Scientist: The target is a bacterial nicotinate-nucleotide adenylyltransferase, with this sequence: MKDKTGVIHGRFQMLHKGHMEYLLAGKERCQHLIIGICNPDPILTKYSDANPHRSLPLSNPLTYFERYQMIQGSLLENNISMEEFDIVPFPINYPELLSNYAPKDAKYYMTIYDQWSMDKKAALEEYGYHVEVMWQRTNEQKFTSGTEVRRRMVAGESWHHLVTDFVYRYVKEHKIDIRIRQIAAEEGKSDD

The starting binder is: MTQEQKEKLAKIFSMKELDALYKRLLKKGTDESWKLVKQVFEVAEVKDKEEEEKEEEEEKEEQ

A model of the two together, with the target as the first chain:
Amino acid sequence: MKDKTGVIHGRFQMLHKGHMEYLLAGKERCQHLIIGICNPDPILTKYSDANPHRSLPLSNPLTYFERYQMIQGSLLENNISMEEFDIVPFPINYPELLSNYAPKDAKYYMTIYDQWSMDKKAALEEYGYHVEVMWQRTNEQKFTSGTEVRRRMVAGESWHHLVTDFVYRYVKEHKIDIRIRQIAAEEGKSDD
Amino acid sequence: MTQEQKEKLAKIFSMKELDALYKRLLKKGTDESWKLVKQVFEVAEVKDKEEEEKEEEEEKEEQ
């Protein structure tokens, strides 16, 4: 029997095929899927005063709205209708606020890669969320990542095969690949 | 996998076929199928590079 509501969260800086297979697998487990976008605004992302030169705009080059549109468009492209999902902000660093964005009684799906994933699971459970481990994987079992997609954009290496067709078109139409190369160039000048 | 092997497979499989293949391999979820997922993406990269080179040649001819 399917869960009534499932929740998957992530940064989605950039949505890639690994994310999509996880989202589609999660959708198969529930009647309605909520996709939580982490770090929706700078105020919800802590900036370290102890290391101000460690600003990581290359790791967070997309706005919430851009990530929202990439996820929505890619799910529609994969025949998931608008009534089958919602996309919401997901301030993971403030677990006390998560119930403002998703039902507390939903099933929170996670993949466990390492101790950090385990610590996140424990923190969510401590706040009363129902976590279900969908996948247990090693870091070697990632076939791509948002970091790898962005690195390829900077290096001029091929990346279209790592993302959905919708994401590829979106990046080109909005010149996001140019933005990411510019961010990388500026970090190389000031990152030290 | 050697570059020659990747190029041969890139000529045999369409991008759509490679997409379907990695999805099936992910559903199997074995260590063996996981190794094959990585190989599928290596072949897909070759196809991307070939398409990029074709686009560059077309742009030069238009000038």

All the structures and binding changes here are computed predictions, with nothing measured in the lab.

In the first trial, is Leu26Met, in the binder's second helix, likely to strengthen binding?

Colleague: Yes, likely. Leucine packs against the target's Glu21 and Phe143, and methionine keeps both partners, so the contacts alone don't explain the gain. Its longer, unbranched side chain may settle between them more comfortably. Met26 enters the baseline, the best design so far.

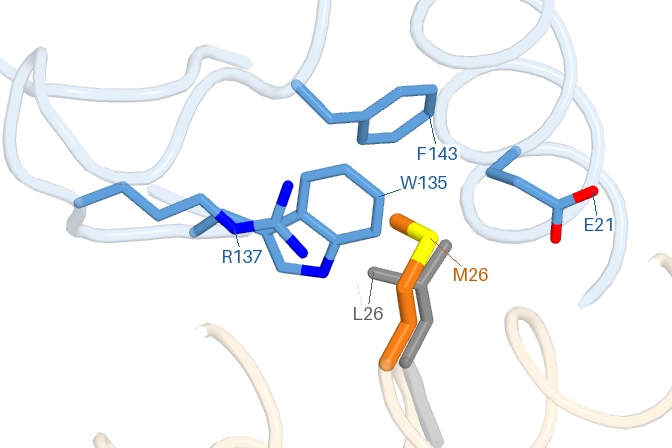
Leu26Met near the target's Glu21 and Phe143, with the old side chain gray, the new one orange and target residues blue. Each close-up shows one of several predicted models, with close polar atoms joined by dashes; only those that persist from model to model count as bonds in the text.

Scientist: Rank Glu45Asp, in the third helix, against the baseline. Which binds more strongly?

Colleague: The baseline, by a wide predicted margin. Glu45 forms a salt bridge with the target's Arg152 and rests against its His161, whereas the variant has no reliable bound structure. Aspartate keeps the charge but is one carbon shorter, which suggests that reach matters here.

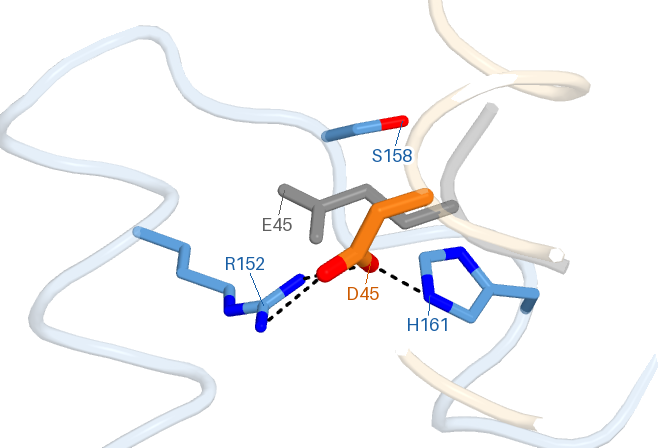
Glu45Asp with the target's Arg152, Ser158 and His161.

Scientist: Does Met26Ala strengthen the binder's hold?

Colleague: No, predicted binding gets much weaker, and the binder can no longer be placed with confidence. Alanine's lone methyl group probably cannot fill the space that methionine, or leucine before it, occupies against the target's Glu21 and Phe143.

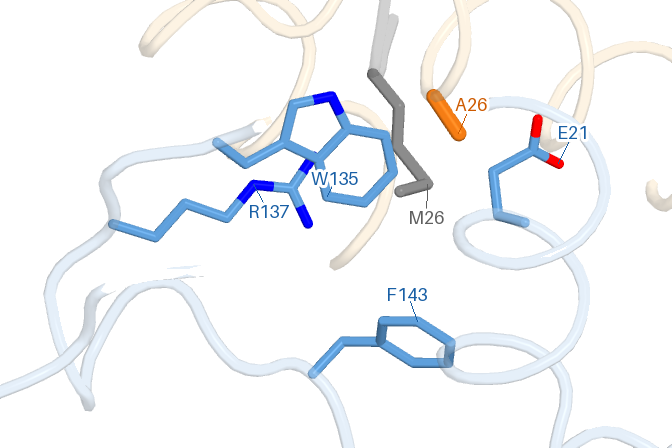
Met26Ala with the target's Glu21, Trp135, Arg137 and Phe143.

Scientist: Would Phe41Tyr, in the third helix, hurt the binder's grip?

Colleague: Yes, it is expected to weaken binding severely. Phe41 nestles among the target's Lys17, Phe143, His161 and Leu162, while the tyrosine variant's placement is uncertain. Tyrosine adds only a hydroxyl, but in such close quarters that group may lack room or a hydrogen-bonding partner.

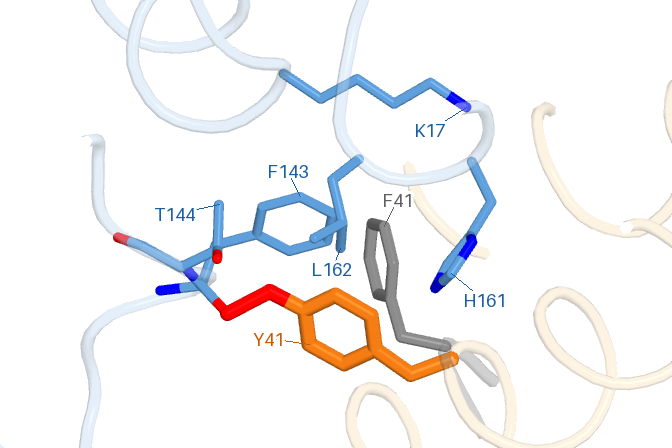
Phe41Tyr among the target's Lys17, Phe143, Thr144, His161 and Leu162.

Scientist: If the baseline acquires Glu45Tyr, which way would binding move?

Colleague: Sharply downward, most likely, with no dependable bound arrangement. A bulky, neutral ring cannot reproduce glutamate's salt bridge to the target's Arg152. Taken with the aspartate result, this suggests the position needs both charge and length.

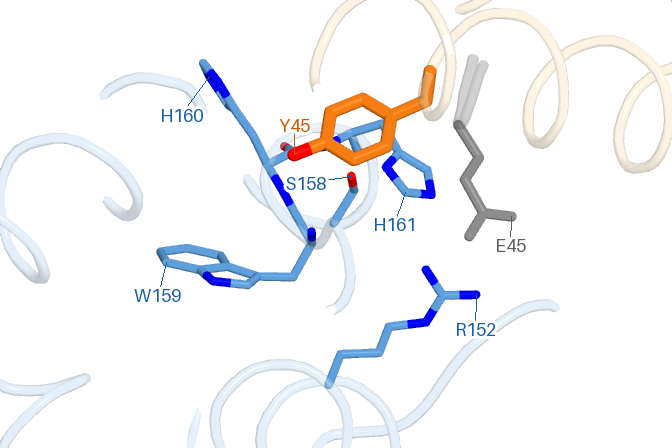
Glu45Tyr laid onto the earlier design's pose, near the target's Arg152, Ser158 and His161.

Scientist: Does Ala44Asp, one position earlier in that helix, raise, lower or preserve binding?

Colleague: It lowers predicted binding greatly. Ala44 makes a small nonpolar contact with the target's His161, and with aspartate the complex becomes uncertain. Pressing a carboxylate into that spot may strip away its water without enough compensation.

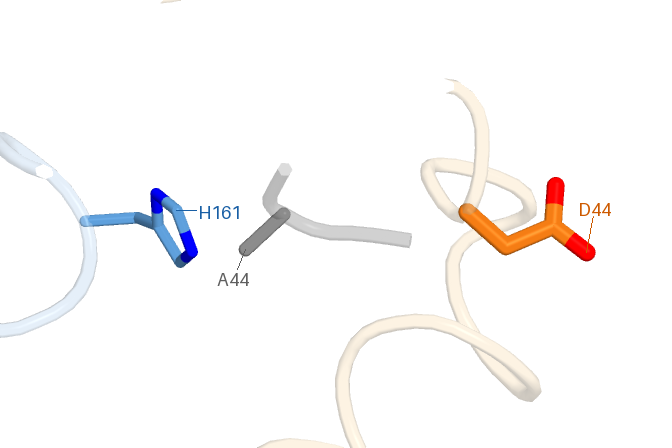
Ala44Asp laid onto the earlier design's pose, beside the target's His161.

Scientist: Is the opposite charge, Ala44Arg, likely to strengthen binding?

Colleague: No, it probably weakens it drastically, and again no convincing complex emerges. Since both charges fare badly, I infer that the surface at the target's His161 prefers a nonpolar neighbor, though arginine's length could also be a problem.

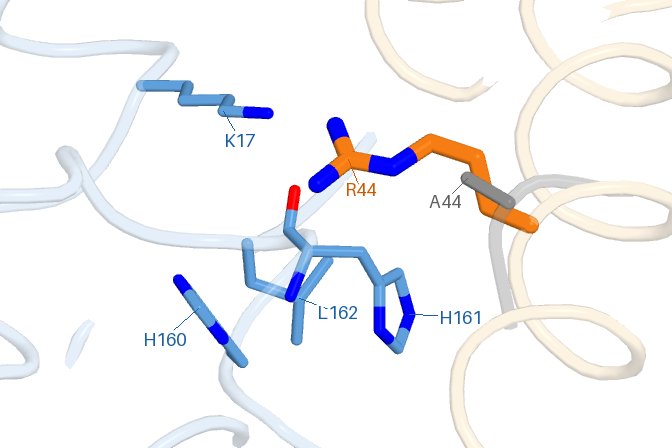
Ala44Arg laid onto the earlier design's pose, near the target's Lys17, His160, His161 and Leu162.

Scientist: How does Lys28Glu, in the second helix, rank against the baseline?

Colleague: The baseline is predicted to bind more strongly. Neither residue touches the target consistently, so contacts offer no explanation. A negative charge near a helix's C-terminal end opposes the helix dipole, which might unsettle the binder itself. Lys28 stays.

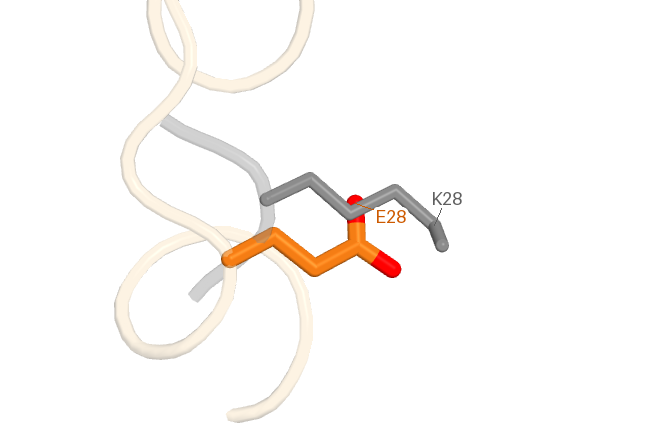
Lys28Glu, with no target residue close enough to be drawn.

Scientist: Does Lys23Arg, in the same helix, tighten the hold?

Colleague: No, predicted binding stays roughly where it was. In this baseline, Lys23 lies against the target's Glu21 and forms a salt bridge with it. Arginine does both and adds a hydrogen bond to the target's Asn78, while the binder's Lys38 picks up contact with Phe143. The additions bring no evident benefit, so lysine remains.

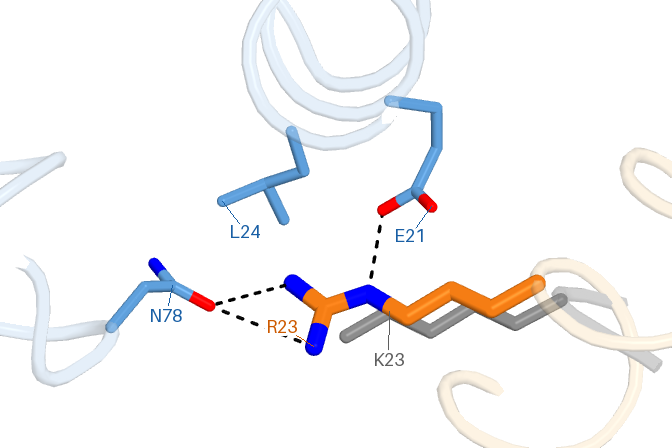
Lys23Arg with the target's Glu21, Leu24 and Asn78.

Scientist: Would Ala44Leu hurt the grip?

Colleague: No, it is predicted to improve it. Leucine still meets the target's His161, presumably covering more of the ring without bringing a charge. Elsewhere, the binder's Gly29 gains a backbone hydrogen bond to the target's Arg137, Trp34 reaches the target's Trp135, and Lys38 touches its Phe143, although the binder's Tyr22 loses a hydrogen bond to Glu21. The benefit may therefore be partly indirect. Leu44 joins Met26 in the baseline.

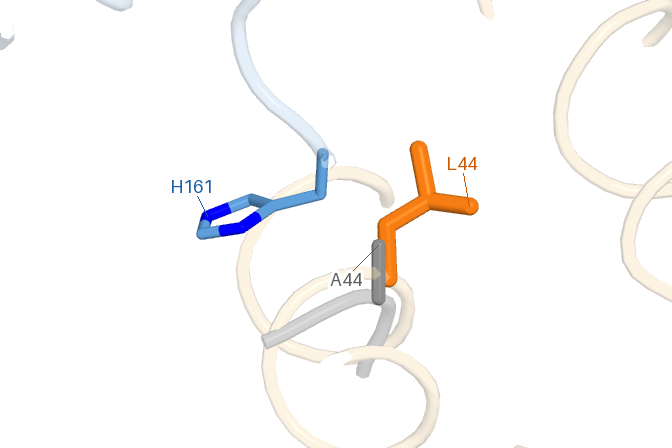
Ala44Leu beside the target's His161.

Scientist: Suppose this baseline acquires Lys23Leu. Where would binding go?

Colleague: Far downward, most likely, leaving the binder without a well-defined position. Lys23 now rests against the target's Glu21 without a salt bridge. Even so, a long, positively charged side chain plausibly suits that acidic neighbor much better than a branched hydrocarbon does.

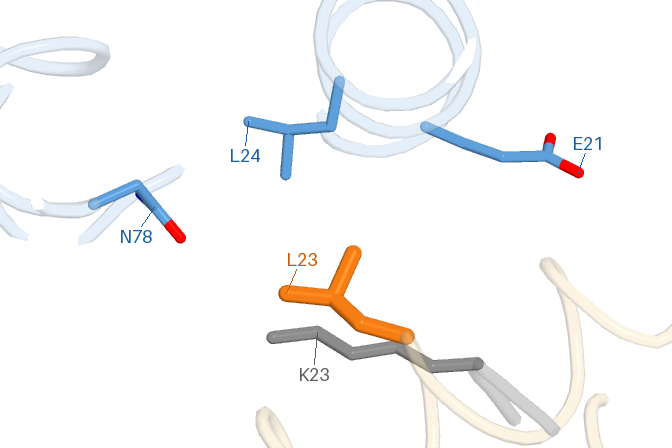
Lys23Leu with the target's Glu21, Leu24 and Asn78.

Scientist: Does Gly29Ser, in the loop between the second and third helices, raise, lower or preserve binding?

Colleague: It lowers it in the predictions. Glycine's backbone hydrogen bond to the target's Arg137 gives way to a glancing contact. The binder's Met26 and Trp34 also lose touch with the target's Trp135, as Lys38 does with Phe143. Glycine may permit a turn that serine finds awkward, so it stays.

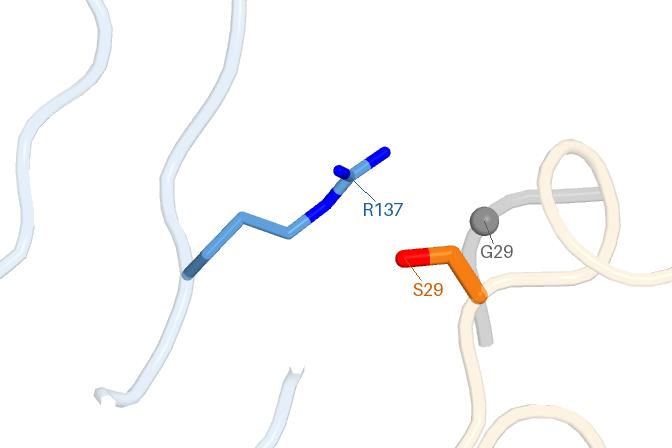
Gly29Ser beside the target's Arg137.

Scientist: Is Met15Val, in the second helix, likely to strengthen binding?

Colleague: Yes, likely, though the contacts don't show why. Neither side chain steadily engages the target, and the binder actually gives up Gly29's hydrogen bond to Arg137, Trp34's contact with Trp135 and Lys38's with Phe143. Valine might alter how the binder's own helices sit together. Val15 is carried forward with Met26 and Leu44.

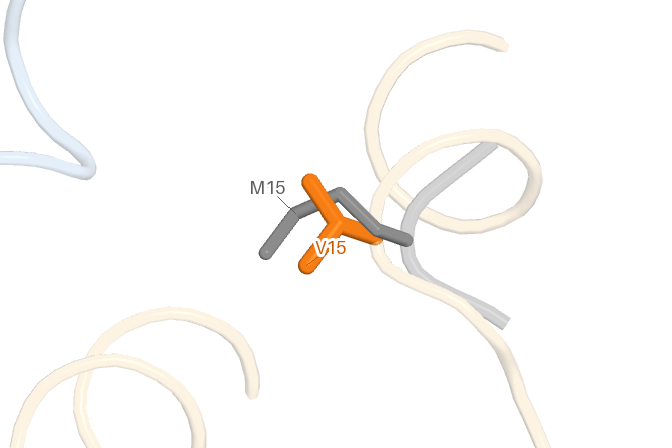
Met15Val, with no target residue near enough to be drawn.

Scientist: Rank Lys23Arg against this updated baseline. Which binds more strongly?

Colleague: The baseline is predicted to. Lysine simply leans on the target's Glu21, while arginine adds a salt bridge there and a hydrogen bond to Asn78, so the contacts don't account for the decline. The same replacement looked neutral before Leu44 and Val15 arrived, suggesting that its effect depends on the rest of the binder.

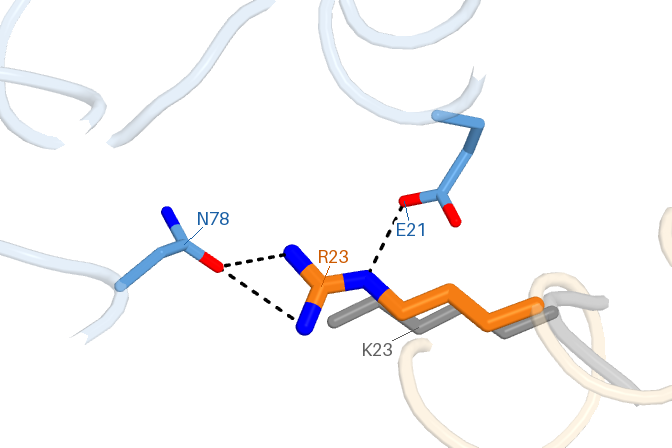
Lys23Arg with the target's Glu21 and Asn78.

Scientist: Does Glu45Leu strengthen the hold on the target?

Colleague: No, predicted binding gets far weaker, with no trustworthy bound structure. Leucine might still cover the target's His161, but it cannot pair with Arg152. Of the side chains tried here, only glutamate combines a negative charge with the reach that the salt bridge seems to require.

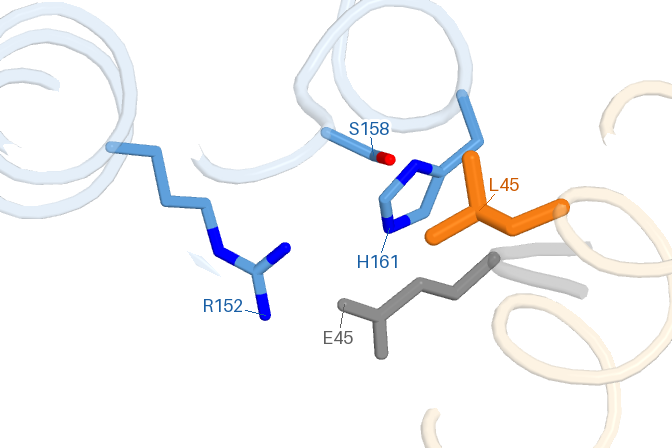
Glu45Leu laid onto the earlier design's pose, near the target's Arg152, Ser158 and His161.

Scientist: Would Phe41Tyr hurt the grip of the current baseline?

Colleague: Yes, a large loss is predicted again, although this time the binder has a recognizable placement. Tyrosine keeps phenylalanine's contacts with the target's Phe143, His161 and Leu162 but loses Lys17. That fits the idea that the hydroxyl disturbs how the ring sits.

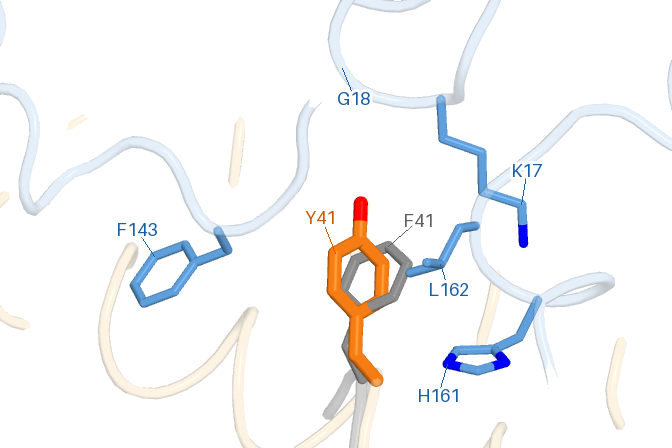
Phe41Tyr among the target's Lys17, Gly18, Phe143, His161 and Leu162.

Scientist: If the baseline acquires Asp48Asn, in the third helix, which way would binding move?

Colleague: Downward, most likely. Asp48 lies against the target's Ser158, His160 and His161, hydrogen bonding to the backbone of both histidines and also to His161's side chain. Asparagine still touches the histidines but trades those bonds for one to Ser158. A carboxylate accepts hydrogen bonds at both oxygens, so it probably suits the backbone NH groups better than an amide does. Asp48 stays.

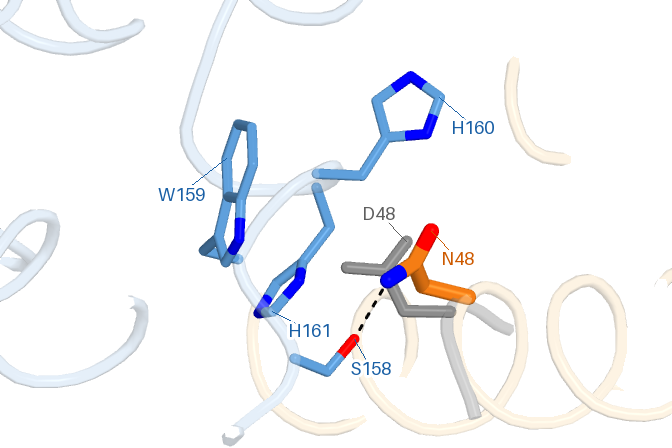
Asp48Asn with the target's Ser158, Trp159, His160 and His161.

Scientist: Which design comes out best overall?

Colleague: The one carrying Met15Val, Leu26Met and Ala44Leu. Its interface is confidently modelled, and it is predicted to bind far better than the starting binder. Its sequence is: MTQEQKEKLAKIFSVKELDALYKRLMKKGTDESWKLVKQVFEVLEVKDKEEEEKEEEEEKEEQ

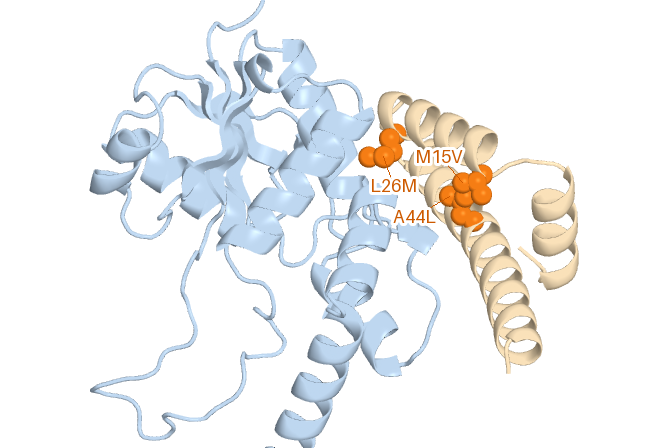
The whole final complex, with the target pale blue, the binder pale orange and the side chains that differ from the start as orange spheres.

Scientist: So what does this target want from a binder?

Colleague: The predictions favor nonpolar packing around the target's Phe143 and His161, flanked by well-placed charges. On the binder, that means phenylalanine at 41, leucine at 44 and a long hydrophobic side chain at 26, where methionine does best of those tried. They also favor Glu45 reaching the target's Arg152, Asp48 meeting the backbone of its His160 and His161, and Lys23 beside its Glu21. Val15, Lys28 and Gly29 are preferred too, possibly for the binder's own shape.

Other binder positions contribute modelled contacts but go untested. Asp19 pairs with the target's Lys17, and Tyr22 rests on Lys17 and Glu21. Asp31, Trp34, Val37 and Lys38 engage the target's loop from Glu140 to Phe143, and Glu52 hydrogen bonds to its Ser158.

The predictions argue against a hydroxyl on the ring at 41, a charge at 44, alanine at 26, leucine or arginine at 23, a shorter or uncharged residue at 45, and an amide in place of the acid at 48.